Side-chain recognition between a minibinder and RNA 2',3'-cyclic phosphodiesterase

The target, RNA 2',3'-cyclic phosphodiesterase: MRAFFAVELPDALAPAVAEVQAAFGDAEGVRLTDPAQAHCTLQFLGEVDAAGNRDDGGDGNGDADGDSNGGGNAGTDGDDRDAPTLDAVVAAGERAVERAAVEPFECAVAGLGVFPNPEYISVVWAGFEAGGEQLTALNEALTAETAPLGVEPDSHAFTPHVTLARVDDARGADAVRPVVSERHPEIGRFTVEAVELVESTLTSAGAVHETVASFPLG

The starting binder, of 94 residues: GRKEELERVREEVRRELERLHREYLGEEADRKELKFMLFDQEEMNPAGEIKEEEPNPPAYRLMVKVDGEYFFLKGDNAEELLEEIREMFREDFA

Predicted complex (target, then binder):
């Protein structure tokens, strides 16, 4: 399954997120995120092995069944099968929250930014005017606790953000660039009380998020 | 490694862009801006944003700016990027 650690915005802020997204209009090349799924990603994990996925692709527990006539097609057991198990990821999340020692804290979501930069806009996001230090501490703890599981650290400095839209081409970028440069929306405040482990499933209607585990702060 | 390969591709893209810019704009090339930015998957993917949305993202993304106009291109290797650049010039500057 595909998963990430995140802080979720409360449903009460969804209307404010949608109002900001409306400023981008129906521009070609702009895909809005679902405001009901608004979140701040702390760490993207990619593929996580749910219980039972490894049983079919196993090499007999690493026992050299040595003389096996196992054809090279006994499953293509490439490196993508080295994904961490869900149980290991959950345990790492528990250790990360304990390591960070962050108490429940307030966030203030406001302002706009882009990735990677204003000349090449791929992502439009809302920023944090409060709570960014605590979000960064959580990112650092999660990175440290998942590294032994083979999760590669992000090469970028962590920037706390809430994704509002993705931009596919230069037309989309031209449409959003004035909004980003001219506006400073105030989306709202909320208290972070837990880190969530979220599964992302791509459907014909877009990505659907489902919480798999929750890690209370404090 | 990855950084050395990225710089190698960036140099190839630079040379082809400069060649085509002069070829299609002639003497005006000296006064019309040419700028580009090349990103590999790691540089484009802060916090997993791209991997979350695309199962098979391109290896490279390229922004080209010519005389104030932006072009977004992509490819899996230098050869594909160079062909995309050539097509861009043929379509928009011929």
């Amino acid at each position: 399954m595909r998963a990430f650690f995140a802080v979720e915005l409360p449903d009460a802020l969804a209307p404010a997120v949608a109002e900001v997204q409306a400023a981008f209009g129906d521009a070609e090349g702009v895909r809005l995120t679902d405001p009901a799924q608004a979140h701040c990603t702390l760490q993207f994990l990619g593929e996580v092995d749910a219980a039972g996925n490894r049983d079919d692709g196993g090499d007999g527990n690493g026992d050299a069944d040595g003389d096996s006539n196992g054809g090279g097609n006994a499953g293509t057991d490439g490196d993508d099968r080295d994904a961490p198990t869900l149980d290991a990821v959950v345990a790492a999340g528990e250790r990360a929250v304990e390591r960070a020692a962050v108490e429940p804290f307030e966030c203030a979501v406001a302002g706009l930014g882009v990735f990677p930069n204003p000349e090449y806009i791929s992502v439009v996001w809302a920023g944090f005017e409060a709570g960014g230090e605590q979000l960064t501490a959580l990112n650092e703890a999660l990175t440290a606790e998942t590294a032994p599981l083979g999760v590669e650290p992000d090469s970028h400095a962590f920037t706390p953000h809430v994704t509002l839209a993705r931009v596919d081409d230069a037309r989309g970028a031209d449409a959003v660039r004035p909004v980003v440069s001219e506006r400073h929306p105030e989306i709202g405040r909320f208290t972070v009380e837990a880190v969530e482990l979220v599964e992302s499933t791509l459907t014909s209607a877009g990505a659907v998020h489902e919480t798999v585990a929750s890690f209370p702060l404090g | 490694g990855r950084k050395e390969e990225l710089e190698r591709v960036r140099e190839e893209v630079r040379r082809e862009l400069e060649r085509l810019h002069r070829e299609y704009l002639g003497e005006e090339a000296d006064r019309k801006e040419l700028k580009f930015m090349l990103f590999d998957q790691e540089e484009m993917n802060p916090a997993g944003e791209i991997k979350e949305e695309e199962p098979n993202p391109p290896a490279y993304r390229l922004m080209v700016k010519v005389d104030g106009e932006y072009f977004f291109l992509k490819g899996d290797n230098a050869e594909e990027l160079l062909e995309e650049i050539r097509e861009m010039f043929r379509e928009d500057f011929a």

The site had two parts. The binder's sheet lay against the target's P116–Y120 loop and the helix bearing A170 and A173, while a long binder loop ran past the target's F115, H156, R31 and R166. All structures and effects on binding described here were computed, not measured.

The first candidate carried F72->I. On the binder's third strand, F72 had rested against target Y120, D169, A170 and A173. Predicted affinity fell steeply, and no reliable bound arrangement emerged. A short, branched side chain probably could not span the surface covered by the ring.

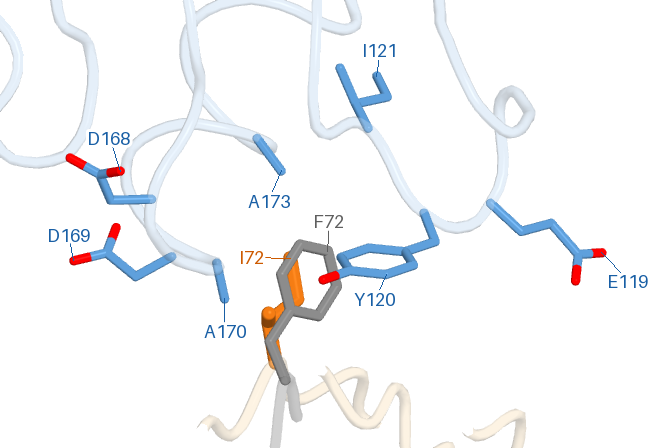
F72->I near target Y120, D169, A170 and A173, with the old side chain gray, the new one orange and target residues blue. The close-ups each come from a single predicted structure, whose polar contacts are dashed; the discussion ignores those that don't recur across predictions.

G48->Y/R61->K/F72->A altered a loop glycine that grazed target F44, a strand arginine lying on target Y120, and the same phenylalanine. This candidate was predicted to bind far more weakly, and its placement was also uncertain. Removal of the ring was a plausible cause, though the other substitutions may have contributed.

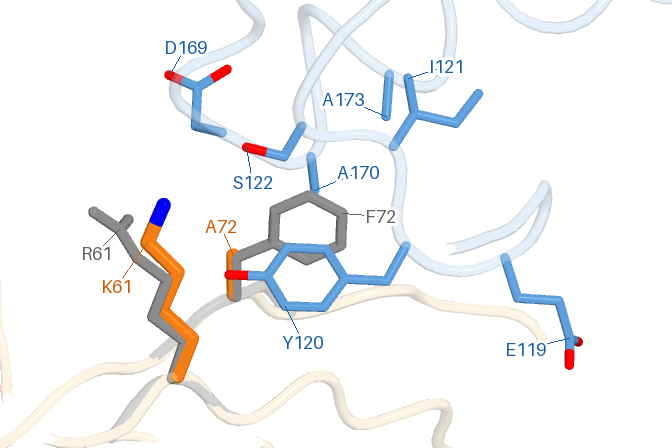
F72->A and R61->K, laid onto the earlier design's pose, near target Y120, D169, A170 and A173.

N45->L replaced a loop asparagine that only brushed target D154 and H156. The modelled interaction got stronger, making this the best design so far. Leucine settled against target F115, S122 and V123, a largely nonpolar patch that likely suited a hydrocarbon better than an amide.

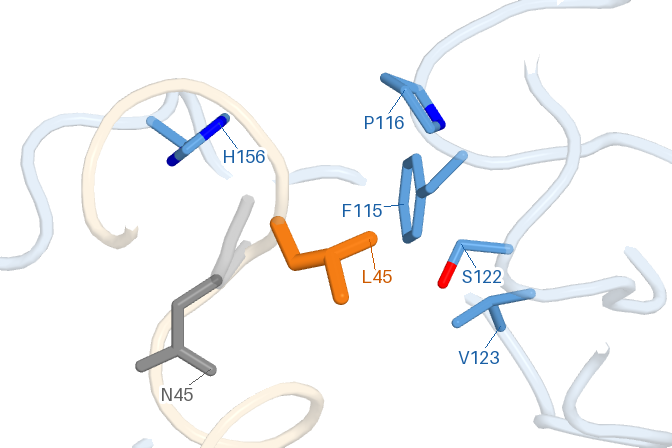
N45->L with target F115, S122 and V123.

On that background, E54->L/F72->I combined a loop position lacking steady target contact with the isoleucine tried earlier. Predicted affinity was much lower. L54 found no partner, and I72 retained target Y120 and D169 but not A170 or A173. Binder K65 and Y70 also lost their polar links to target E119, suggesting that the ring had supported its neighbors.

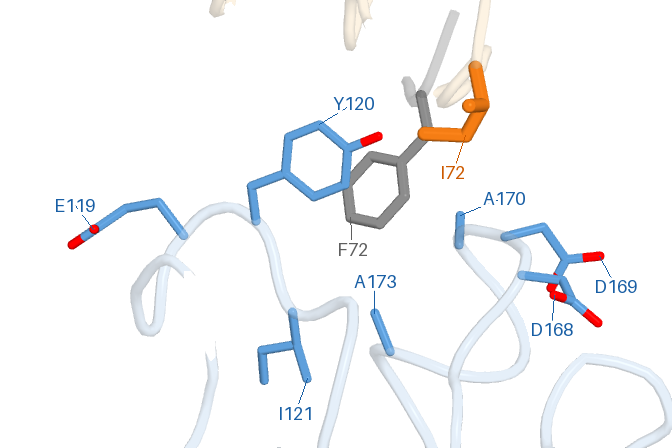
F72->I with target E119, Y120, D169, A170 and A173.

G48->S/K51->A changed the glycine and a loop lysine that touched target F44 and hydrogen-bonded to R2 through the backbone. Predicted binding was essentially unchanged. S48 met target T41 and F44, and A51 kept the lysine's contacts, so the positive charge apparently offered little. The substitutions were not retained.

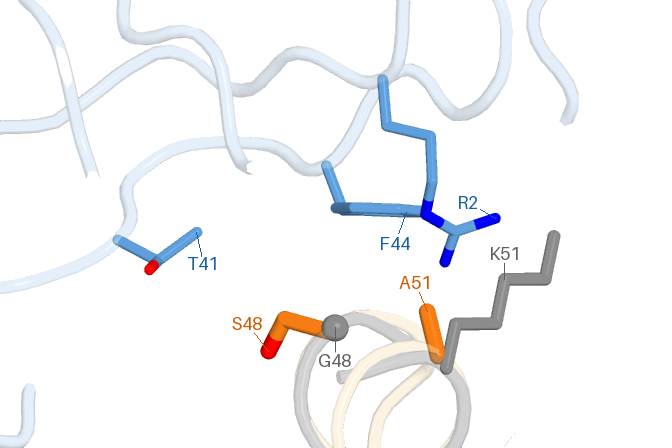
K51->A and G48->S with target R2, T41 and F44.

Next came M37->Q/F72->Y, in which the first-strand methionine had lain against target N117 and E119, and the phenylalanine on its usual patch. The pair was expected to enhance affinity and was carried forward. Q37 hydrogen-bonded to target N117. Y72 preserved the ring's packing while adding hydrogen bonds to target R177 and the backbone of E119 and I121. Both plausibly satisfied nearby polar groups, but their contributions were not separated.

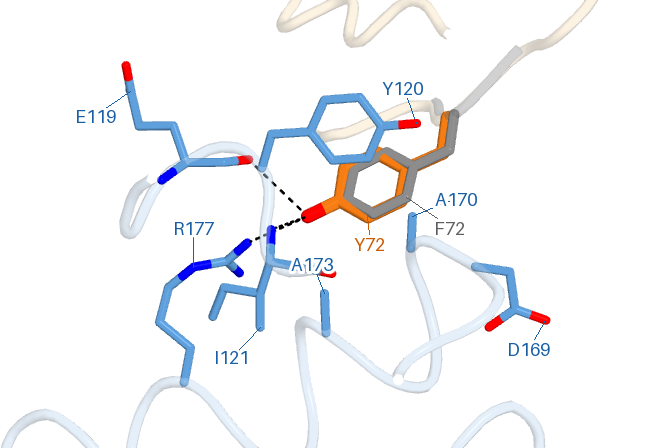
F72->Y with target E119, Y120, I121, A173 and R177.

In M44->Y/A47->P/F93->Y, the binder's loop methionine had covered target P116 and Y120, A47 had made a backbone hydrogen bond to D154, and helical F93 had no lasting contact. Predicted affinity stayed level, and the candidate was set aside. Y44 added a hydrogen bond to target S122, while proline, lacking an amide hydrogen, merely leaned on D154. Y93 stayed off the interface.

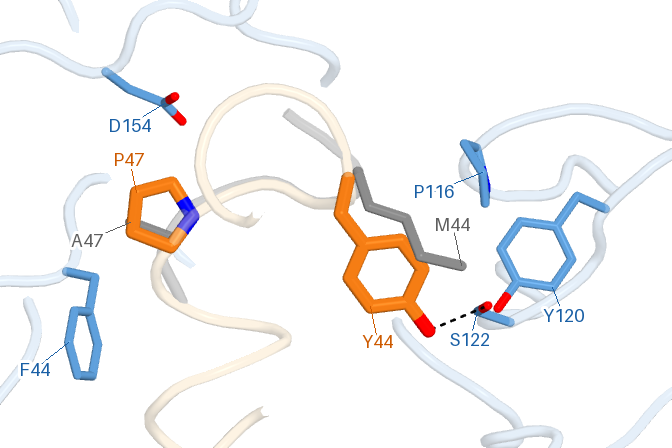
M44->Y and A47->P with target P116, Y120, S122 and D154.

M44->Y/F71->R paired that tyrosine with a change at a strand residue that skimmed target A170. The modelled interaction was about as strong as before. Y44 again reached target S122, and R71 remained marginal. The extra hydrogen bond may simply have replaced one to water.

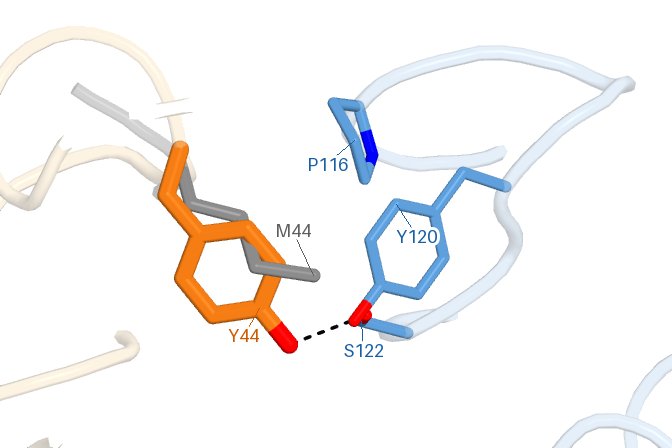
M44->Y with target P116, Y120 and S122.

E69->R reversed a third-strand charge that had no stable partner on the target. It had no appreciable effect on predicted affinity, and the arginine was equally unengaged.

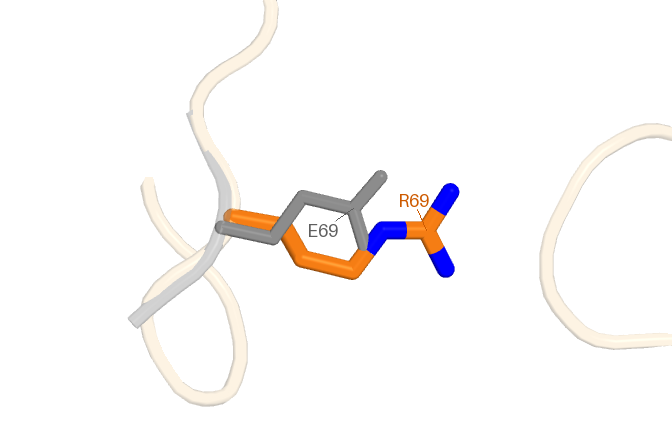
E69->R, with no target residue close enough to be drawn.

M44->Y/A47->P revisited the residues beside target P116, Y120 and D154, leaving binder F93 intact. Predicted binding again held steady. The bond to target S122 returned, but backbone bonds from binder positions 47 and 43 disappeared, so gains and losses may have cancelled.

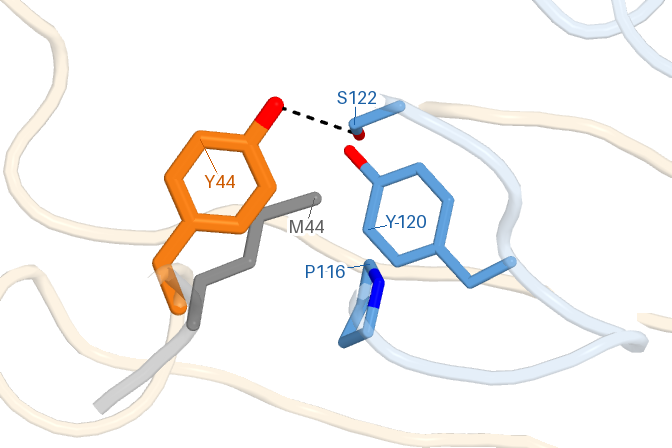
M44->Y with target P116, Y120 and S122.

P55->M/F71->Y involved a loop proline with no persistent contact and the phenylalanine at the edge of target A170. Expected affinity was similar, and neither replacement engaged the target any further. The best design so far remained the one that had introduced Q37 and Y72.

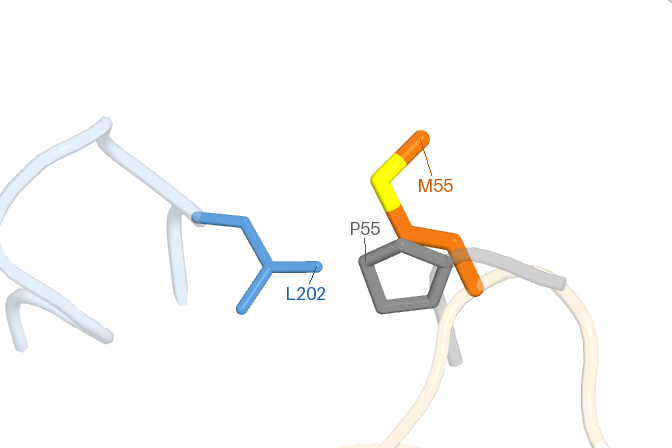
P55->M near target L202.

D30->E/E49->A/K51->D changed a helical residue outside the interface and two loop residues. E49 had touched target V123, hydrogen-bonded to H161 and T163, and formed a salt bridge with R166, while K51 had contacted R2 and F44. The candidate was predicted to bind more tightly and became the best design so far. D51 formed salt bridges with target R31 and R166, despite the like charge of D168 nearby. A49 touched target F115, and the backbones of binder A49 and I50 hydrogen-bonded to R166. E30 made no steady contact. The loop had seemingly shifted its acid to a better position, although no substitution was tested alone.

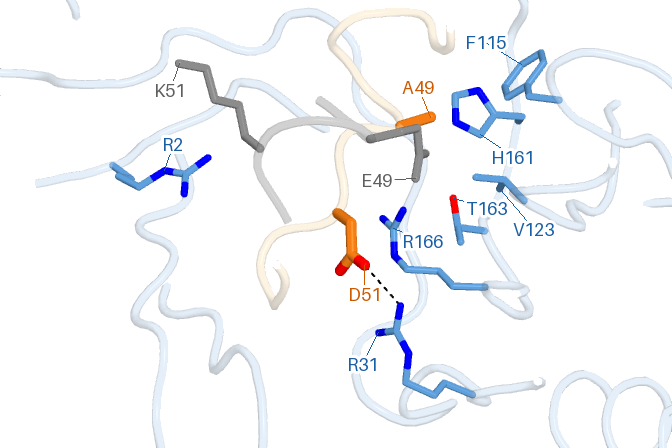
E49->A and K51->D with target R2, R31, F115, H161, T163 and R166.

M44->V/D51->E/Y70->T altered the methionine on target P116 and Y120, the new aspartate, and a strand tyrosine that hydrogen-bonded to target E119 and touched R177. The modelled interaction became much weaker. V44 kept the methionine's partners, but E51 lost the salt bridges and T70 only grazed target A170. The longer acid may have fitted poorly between the arginines, though any of the substitutions could have shared the cost.

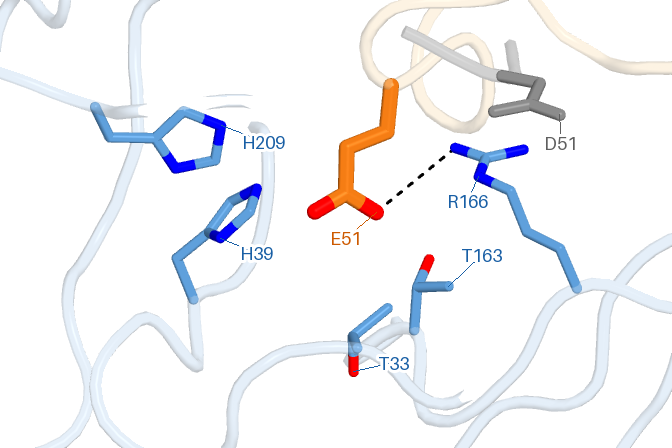
D51->E, with the old binder laid onto the new pose, near target H39, T163 and R166.

F39->Y/A49->V/D51->K changed a first-strand ring on target P116 and Y120, the alanine beside F115, and the same aspartate. The set was expected to reduce affinity. Y39 gained a hydrogen bond to target N117, but V49 lacked the backbone bond to R166, and K51 returned to R2. Binder E53 paired with target R166 while leaving L202, G206 and A207. Withdrawing the aspartate from the arginines was a likely contributor.

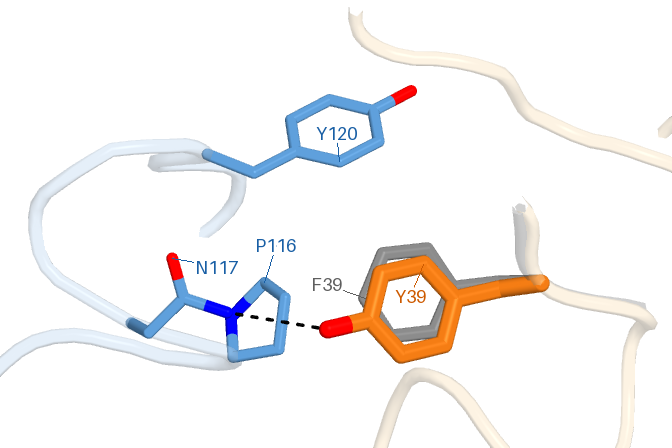
F39->Y with target P116, N117 and Y120.

E43->H/Y70->N replaced a loop glutamate whose backbone bonded to target H156 and the tyrosine beside E119 and R177. Predicted affinity scarcely moved, and the pair was not kept. H43 preserved the backbone bond, which needed no particular side chain. N70 made only glancing contacts and binder K35 lost its salt bridge to target E119, while Q37 and Y72 packed more widely, perhaps compensating.

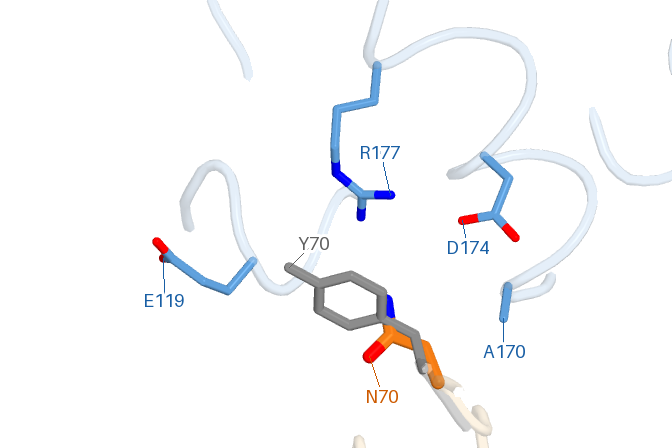
Y70->N with target E119, A170, D174 and R177.

The best design overall combined D30->E/M37->Q/N45->L/E49->A/K51->D/F72->Y. It had a confidently modelled interface and was predicted to bind far better than the starting binder.

Its sequence: GRKEELERVREEVRRELERLHREYLGEEAERKELKFQLFDQEEMLPAGAIDEEEPNPPAYRLMVKVDGEYFYLKGDNAEELLEEIREMFREDFA

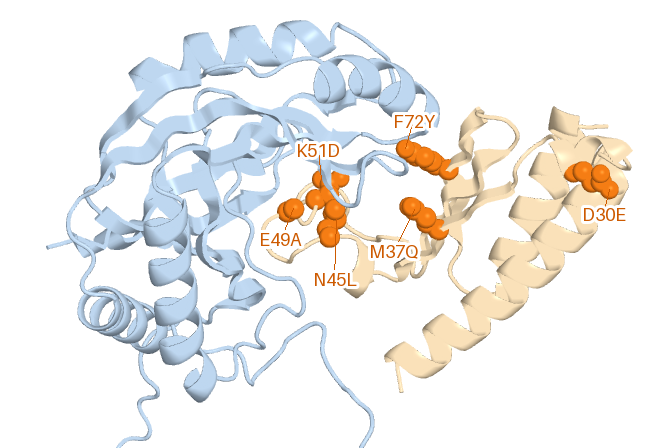
The final complex, with the target pale blue, the binder pale orange and side chains that differ from the start as orange spheres.

For this target, the predictions favored an aromatic ring at binder position 72, between target Y120 and the A170 helix, with tyrosine succeeding alongside Q37. They also favored leucine at 45 against target F115 and V123, and aspartate at 51, accompanied by alanine at 49, facing target R31 and R166. Binder F39, M44, R61 and M63 covered target Y120, while K35 and K65 complemented E119. Substitutions at the periphery and tyrosine at 44 brought no predicted gain. The choices to avoid were small or branched aliphatic residues at 72 and, less certainly because other substitutions accompanied them, glutamate or lysine in place of D51.